Designing an antibody Fv against TerB

The target is the bacterial tellurite resistance protein TerB: MAQWRDVAKAFALADGHISQKEVDVLRKALFADGRISKSELDFLKEIKKEATSSVQLLDALIADCEKSLD

The starting Fv, with its heavy and light chains each numbered sequentially: VH: EVQLVQSGAEVKKPGESLKISCKGSGYSFTSHFIGWVRQMPGKGLEWMGDIQPGISFTTYSEKFKVQVTISADKSISTAYLQWSSLKASDTAMYYCARVLVKDDDSILQLFDYWGQGTLVTVSS VL: DIVMTQTPLSLSVTPGQPASISCRSSQSLEDPGGYNLLHWYLQKPGQSPQLLIYKASNRASGVPDRFSGSGSGTDFTLKISRVEAEDVGVYYCSQGFDLSPTFGQGTKVEIK

Modelled complex:
Amino acid sequence: MAQWRDVAKAFALADGHISQKEVDVLRKALFADGRISKSELDFLKEIKKEATSSVQLLDALIADCEKSLD
Amino acid sequence: EVQLVQSGAEVKKPGESLKISCKGSGYSFTSHFIGWVRQMPGKGLEWMGDIQPGISFTTYSEKFKVQVTISADKSISTAYLQWSSLKASDTAMYYCARVLVKDDDSILQLFDYWGQGTLVTVSS
Amino acid sequence: DIVMTQTPLSLSVTPGQPASISCRSSQSLEDPGGYNLLHWYLQKPGQSPQLLIYKASNRASGVPDRFSGSGSGTDFTLKISRVEAEDVGVYYCSQGFDLSPTFGQGTKVEIK
Repeated sequence: MAQWRDVAKAFALADGHISQKEVDVLRKALFADGRISKSELDFLKEIKKEATSSVQLLDALIADCEKSLD
Repeated sequence: EVQLVQSGAEVKKPGESLKISCKGSGYSFTSHFIGWVRQMPGKGLEWMGDIQPGISFTTYSEKFKVQVTISADKSISTAYLQWSSLKASDTAMYYCARVLVKDDDSILQLFDYWGQGTLVTVSS
Repeated sequence: DIVMTQTPLSLSVTPGQPASISCRSSQSLEDPGGYNLLHWYLQKPGQSPQLLIYKASNRASGVPDRFSGSGSGTDFTLKISRVEAEDVGVYYCSQGFDLSPTFGQGTKVEIK
């Protein structure tokens, strides 16, 4: 299990609120190698489930990941 | 071996357009971002933006996002930096670099391999 | 943007003597995993930059062990234990902590 996901989750959930800047960090990290795995998509859905506010900002990123799923 | 080979030096006049290139070899071109870094004469390094060429996903420095366009053609393993209207203040050396955005442990912005640079001179 | 401040900006060194360069960031570069996302690059005269040190203390491939990096949080140091003629150039620290990497002003190292 890659530790960079723990780092990304900590950044995204620092105050429980998802901001567009945090979505942009997640997007860059998830698409770093031009590919999306099922486990990376599941990780993103976990972040959405654990956040307390502004979770809709993740919906476009989730949709993009589903379209790119390898 | 990873190599990034840039297009040659350019001498332009203010108001002209320009597109410079960076061709990657020795690795899977779509496996990494390619970044662009400016170095004004006698000055330090400034990150301008980068692109994931496999999906054409770009990130820009706020300073540069309205001044340049970053693009790529993955079929020829090439990234581009483009101006629609050059200014004298665009005179600089421009480097491309391969960017490691994440590894197993971290999200990082690491420039691990660099092109040789493209000198752009803009003068009347 | 995270501001990176290098000291000194210029350094003249007698061959075989040590050199030390300081880099300070305007905010901590330590990530939640405990890694410091501070990198060092060398630009030799007439050349493009090359990676020397990543994540504060890790030497890149092919970099001699006379180069070492240390520090954490906001304070970082690059040391050259015995400066050689081939080490001349401008040294830059860079943060890779956020989406917008930034560089220090550079430290020019010369042989006197």

All the structures and binding effects here come from computation, not from measurement.

We begin with valine in place of heavy Ser31, histidine in place of heavy Asp104, tryptophan in place of heavy Gln109 and methionine in place of light Leu99. On the target, the serine grazes Ala32 and Asp33, the aspartate pairs backbones with Gln3 and Trp4, the glutamine hydrogen-bonds to Lys28, and the leucine rests against Asp24, Val25 and Lys28. This variant is expected to be a far weaker binder. With no reliable pose, we cannot trace the cause. The starting design remains the parent, the best so far, on which we build.

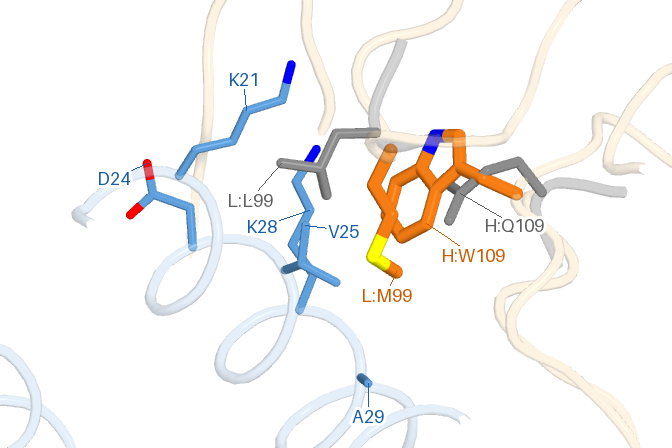
Methionine in place of light Leu99 and tryptophan in place of heavy Gln109, with old side chains gray, new ones orange, and target residues including Val25 and Lys28 blue. Only one of the repeated predictions is pictured each time, with dashes for its possible hydrogen bonds; only those that persist from model to model count as bonds in the text.

Next come tyrosine in place of heavy Ser106, tryptophan in place of heavy Ile107, glutamine in place of light Tyr35 and lysine in place of light Leu99. The serine and old tyrosine only skim the target, but the isoleucine nestles against its Trp4, Ala8 and Ala29. Together these are predicted to weaken binding. The tryptophan shifts toward target Val25 and Lys28, and heavy Lys102 loses its salt bridge to target Glu40. Perhaps the big ring displaces their loop, CDR-H3.

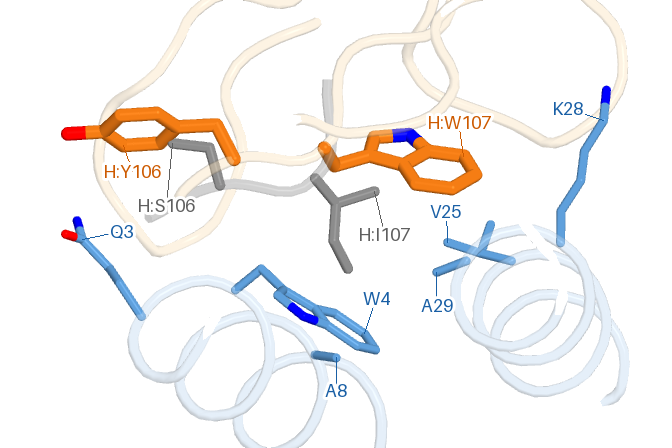
Tryptophan in place of heavy Ile107 and tyrosine in place of heavy Ser106, with target Trp4, Val25 and Lys28.

Now consider, on the heavy chain, glutamate in place of Gln52 and Thr59, glutamine in place of Phe57 and isoleucine in place of Asp103. Heavy Gln52 hydrogen-bonds to the backbone of target Ala32, the phenylalanine covers target Arg27 and Lys28, and the others hardly engage. We expect a much weaker binder. The pose is too uncertain to tell us why.

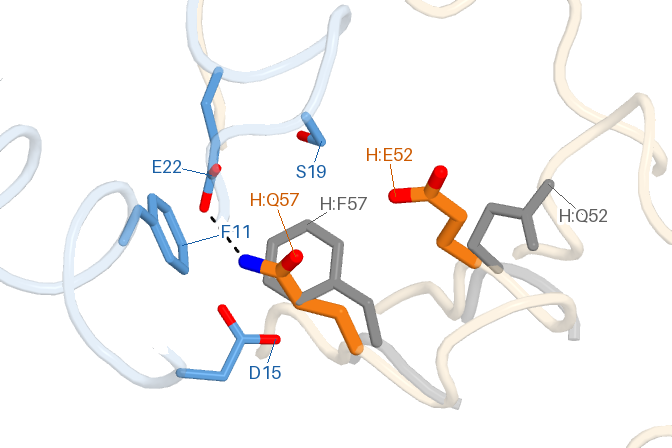
Glutamine in place of heavy Phe57 and glutamate in place of heavy Gln52, with the parent overlaid on the new pose, and target Phe11, Asp15 and Glu22.

What about glutamate in place of heavy Lys102, arginine in place of heavy Asp104, phenylalanine in place of light Tyr35 and tyrosine in place of light Leu99? Besides bridging to target Glu40, the lysine touches target Trp4 and Ala32 and bonds to the Ala29 backbone. The set is predicted to weaken binding sharply. No dependable pose emerges, though putting an acid opposite target Glu40 is a plausible culprit.

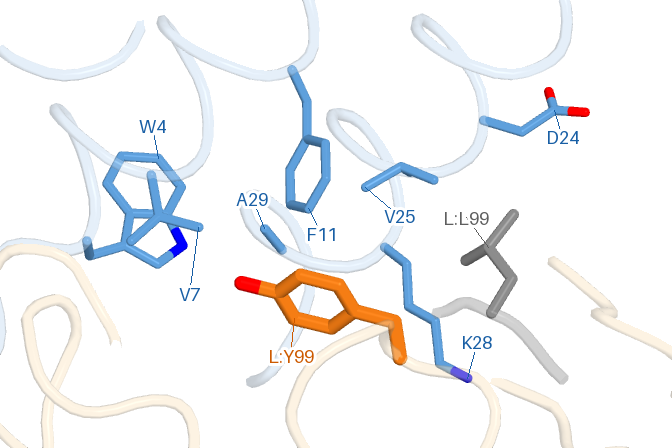
Tyrosine in place of light Leu99, with target Asp24, Val25 and Lys28.

Here is a single substitution, tyrosine in place of light Pro32, which sits in CDR-L1 against target Val7, Ala10 and Phe11. Predicted binding is about the same. The ring also reaches target Ala14, but heavy Ile107 leaves target Ala8, possibly an even trade. We keep proline.

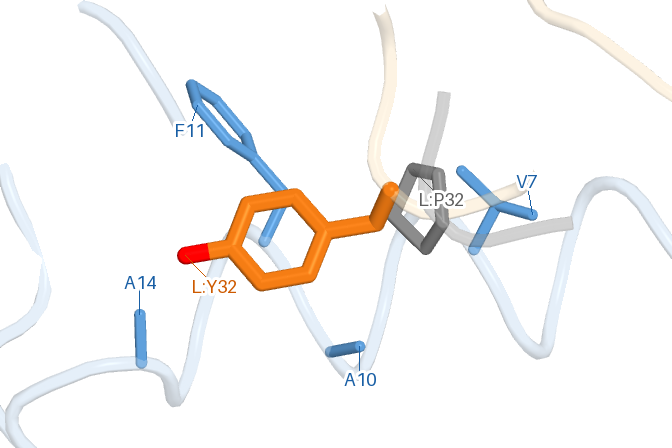
Tyrosine in place of light Pro32, with target Val7, Ala10, Phe11 and Ala14.

In CDR-L3 we try proline in place of light Leu99, the neighbor of target Asp24, Val25 and Lys28. This is expected to bind much like the parent, which stays. Proline adds contact with target Lys21 and a backbone hydrogen bond to target Lys28, and light Asp98 bridges to target Lys21. Extra contacts need not bring a predicted gain.

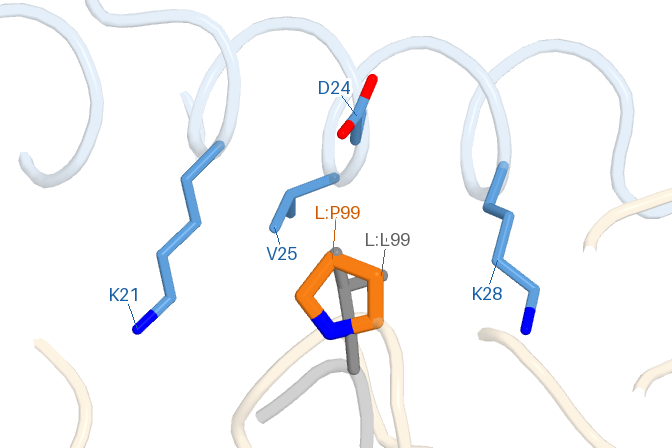
Proline in place of light Leu99, with target Lys21, Asp24, Val25 and Lys28.

In CDR-H2 we put leucine in place of heavy Phe57, the ring over target Arg27 and Lys28. The substitution is predicted to strengthen binding, and the variant becomes the parent. Leucine keeps only target Arg27, while light Asp31 picks up target Phe11. A smaller hydrophobic group may fit more comfortably, though the contacts do not settle it.

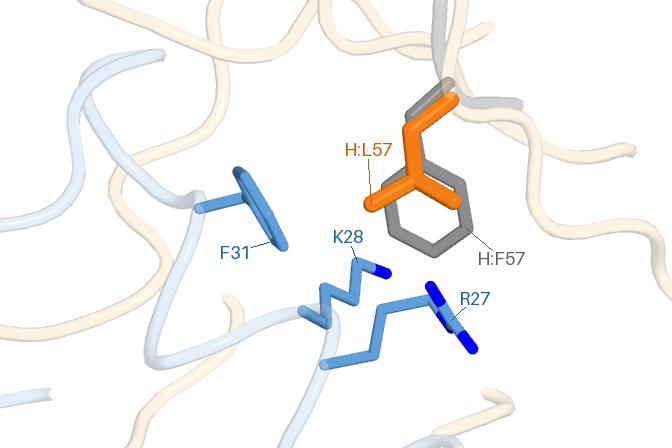
Leucine in place of heavy Phe57, with target Arg27, Lys28 and Phe31.

Now take tryptophan in place of heavy Phe33, which lies in CDR-H1 against target Lys28 and Ala32. The variant is expected to be a weaker binder. Yet tryptophan keeps those contacts and adds a hydrogen bond to the backbone of target Phe31, so the contacts leave the loss unexplained.

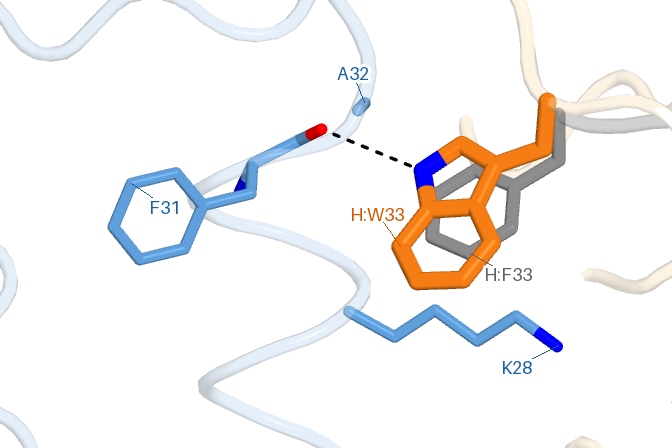
Tryptophan in place of heavy Phe33, with target Lys28, Phe31 and Ala32.

Another variant has glutamate in place of heavy Phe33, and phenylalanine in place of heavy Ile107, the residue against target Trp4, Ala8 and Ala29. The pair is predicted to weaken binding. Glutamate forms a salt bridge with target Lys28, but heavy Gln109 loses its bond there, and the bridge to target Glu40 breaks. Like tryptophan at heavy 107, the new ring leaves target Trp4 and Ala8, suggesting that aromatics fit poorly.

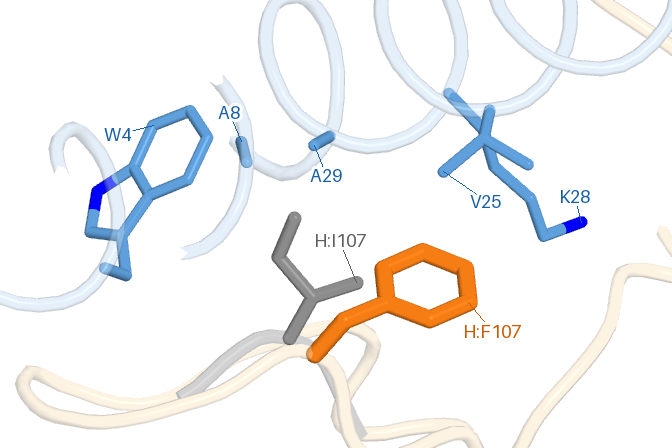
Phenylalanine in place of heavy Ile107, with target Trp4, Ala8, Val25 and Ala29.

On the current parent we revisit tyrosine in place of light Pro32, beside target Val7, Ala10 and Phe11. Little change in binding is predicted, and proline stays. Tyrosine covers the same patch, perhaps compensating as light Asp31 and Phe97 release target Phe11.

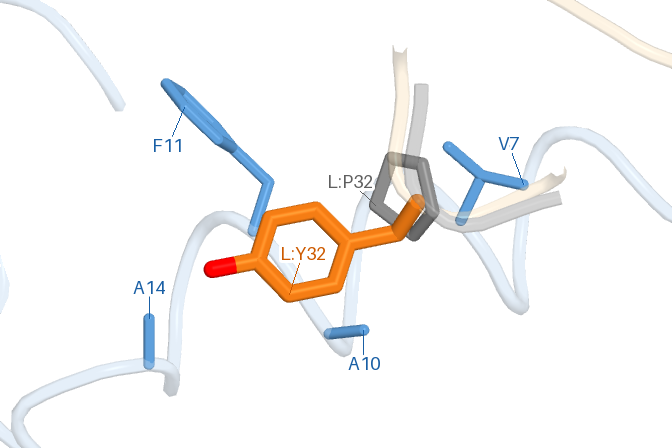
Tyrosine in place of light Pro32, with target Val7, Ala10 and Phe11.

Next we have arginine in place of heavy Lys102, tyrosine in place of heavy Asp105, leucine in place of heavy Ile107 and valine in place of light Asp98. The lysine and isoleucine share target Trp4 and Ala29, while the aspartates make only glancing contact. This is expected to be a stronger binder, and it becomes the parent. Arginine preserves the lysine's interactions, tyrosine settles on target Gln3, leucine holds target Trp4 and Ala8, and valine brushes target Val25. Shedding loosely engaged charges may help, but no substitution can be credited alone.

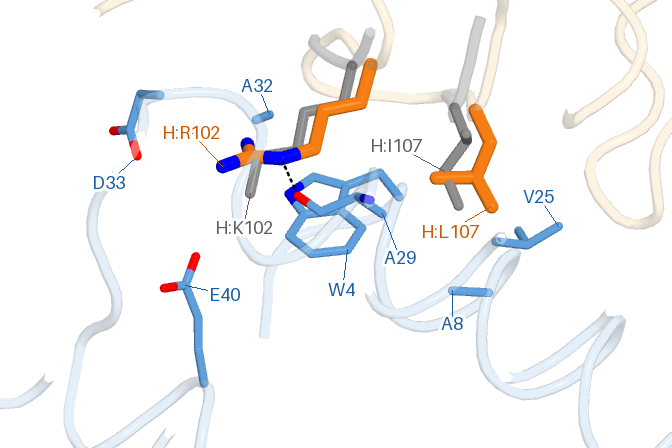
Arginine in place of heavy Lys102 and leucine in place of heavy Ile107, with target Trp4, Ala8, Ala29 and Glu40.

At the rim, take valine in place of heavy Thr30 and glutamate in place of heavy Ser106. The threonine grazes target Asp33 and Gly34, and the serine grazes target Trp4. These are predicted to weaken binding greatly. The new side chains stay peripheral, but heavy Leu107 loses target Trp4 as heavy Tyr105 bonds to its backbone. The loop may have shifted, though that hardly explains so large a loss.

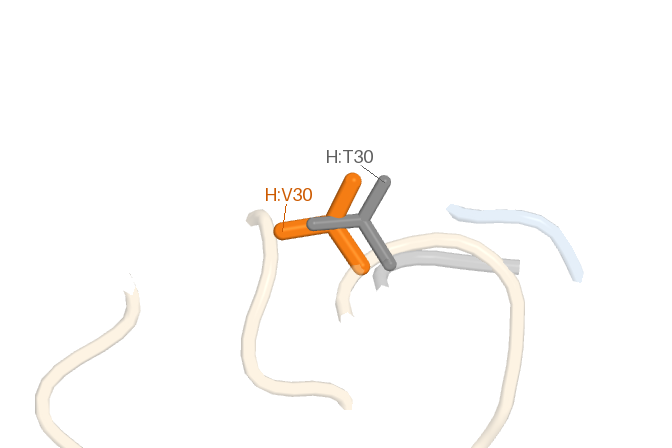
Valine in place of heavy Thr30, with no target residue near enough to draw.

Now we try methionine in place of heavy Gln109, which hydrogen-bonds to target Lys28, and serine in place of light Pro101, which has no lasting target contact. The pair is predicted to strengthen binding, and we carry it forward. Methionine only skims target Lys28, and serine stays clear. However, heavy Thr59 now hydrogen-bonds to that lysine, heavy Arg102 adds a salt bridge to target Asp33, and heavy Leu107 reaches target Val7. The benefit looks indirect and could come from either substitution.

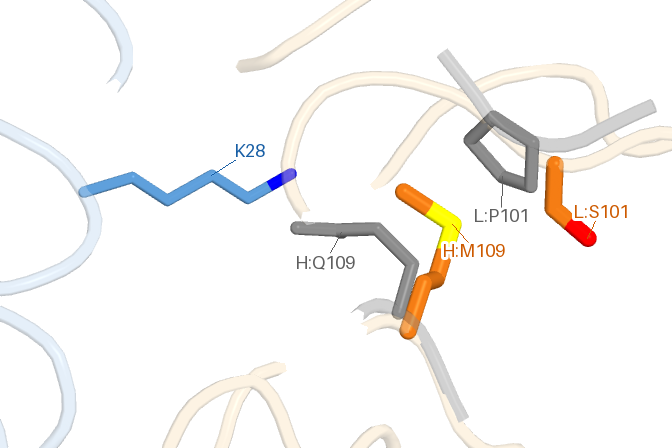
Methionine in place of heavy Gln109 and serine in place of light Pro101, with target Lys28.

Consider arginine in place of heavy Phe33, beside target Lys28 and Ala32, with lysine in place of heavy Arg102, the partner of target Asp33 and Glu40. The result is expected to be a far weaker binder, and its pose is unreliable. Since lysine served earlier parents, I suspect the new positive charge beside target Lys28.

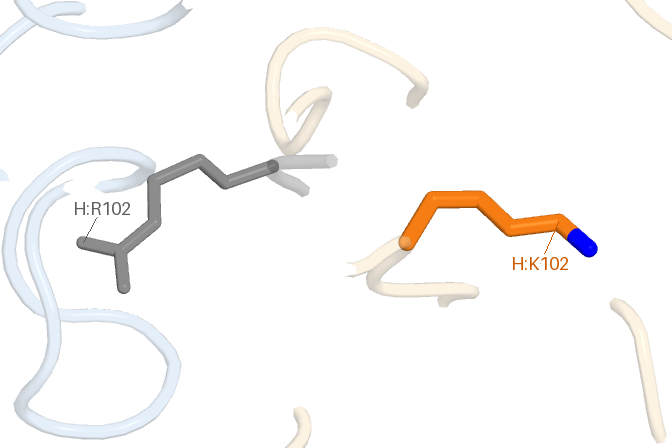
Lysine in place of heavy Arg102, with the parent overlaid on the new pose and no target residue near enough to draw.

Back at target Val7, Ala10 and Phe11, we put leucine in place of light Pro32. Predicted binding holds roughly level, and the parent stands. Leucine retains only target Val7, so this position seems tolerant.

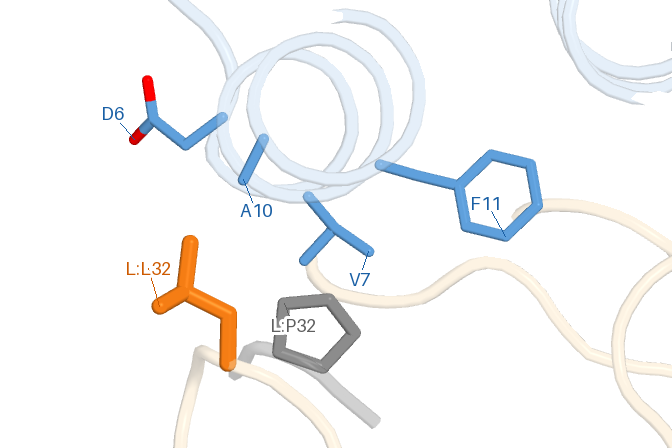
Leucine in place of light Pro32, with target Asp6, Val7, Ala10 and Phe11.

Suppose we shorten side chains, with alanine in place of heavy Gln52 and valine in place of heavy Leu107. The glutamine bonds to the backbone of target Ala32, and the leucine spans target Trp4, Val7, Ala8 and Ala29. This is predicted to weaken binding. Alanine loses the bond and valine misses target Val7 and Ala8, so lost reach probably matters.

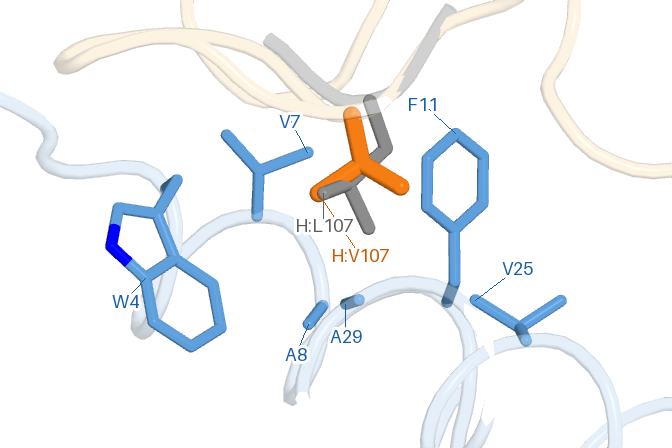
Valine in place of heavy Leu107, with target Trp4, Val7, Ala8 and Ala29.

Those positions change again with histidine in place of heavy Gln52 and tryptophan in place of heavy Leu107, joined by leucine in place of the peripheral heavy Thr30 and glutamine in place of light Val98. That valine now rests on target Val25 and Lys28. We expect a much weaker binder. There is no trustworthy pose, but the outcome agrees with the earlier aromatics at heavy 107.

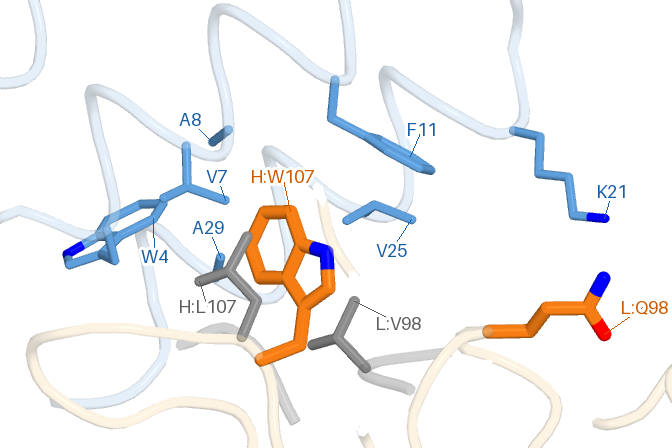
Tryptophan in place of heavy Leu107 and glutamine in place of light Val98, with target Trp4, Ala8 and Val25.

Now take phenylalanine in place of heavy Leu57, glutamate in place of heavy Asp104, aspartate in place of heavy Tyr105 and tyrosine in place of light Pro32. On the target, the old residues respectively meet Arg27, the Trp4 backbone, Gln3 and the Val7 patch. Binding is predicted to stay about the same, so we keep the parent. Phenylalanine regains target Lys28, glutamate maintains the backbone pairing, aspartate loosens from target Gln3, and tyrosine trades target Phe11 for Asp6. Since leucine alone was favored at heavy 57, opposing effects may cancel.

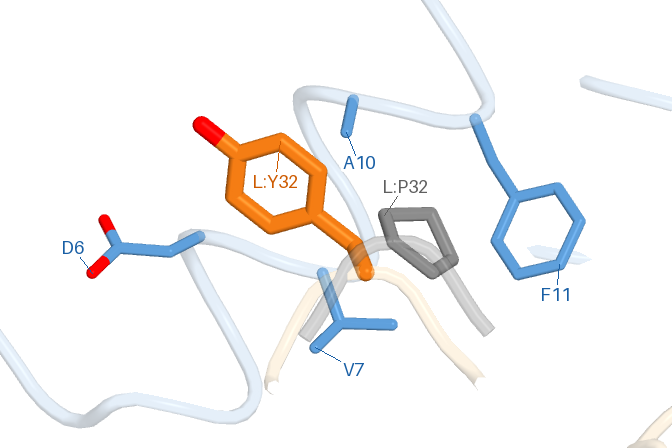
Tyrosine in place of light Pro32, with target Asp6, Val7, Ala10 and Phe11.

The best design therefore carries heavy Leu57, Arg102, Tyr105, Leu107 and Met109, with light Val98 and Ser101. It is expected to be a far stronger binder than the start, and its interface is modelled with confidence.

Its sequence is: VH: EVQLVQSGAEVKKPGESLKISCKGSGYSFTSHFIGWVRQMPGKGLEWMGDIQPGISLTTYSEKFKVQVTISADKSISTAYLQWSSLKASDTAMYYCARVLVRDDYSLLMLFDYWGQGTLVTVSS VL: DIVMTQTPLSLSVTPGQPASISCRSSQSLEDPGGYNLLHWYLQKPGQSPQLLIYKASNRASGVPDRFSGSGSGTDFTLKISRVEAEDVGVYYCSQGFVLSSTFGQGTKVEIK

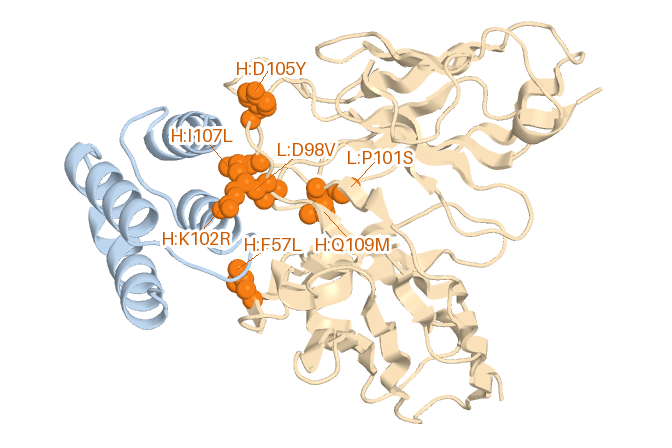
The final complex, with target pale blue, binder pale orange and substituted side chains as orange spheres.

So what does TerB want? The predictions favor a medium-sized aliphatic side chain at heavy 107, against the helical surface of target Trp4, Val7, Ala8 and Ala29. They favor a long positive one at heavy 102, reaching target Asp33 and Glu40, and backbone pairing from heavy 104. Around target Lys28, the preferred design keeps the ring of heavy Phe33, a salt bridge from heavy Asp50, a hydrogen bond from heavy Thr59 and nonpolar residues at light 98 and 99. Heavy Gln52 holds the target's backbone, leucine suits heavy 57, and light 32 is forgiving.

The predictions disfavor tryptophan at heavy 33. Less certainly, because the substitutions came in groups, they argue against charges there, aromatics or a shorter side chain at heavy 107, acids at heavy 102 or 106, and replacing heavy Gln52.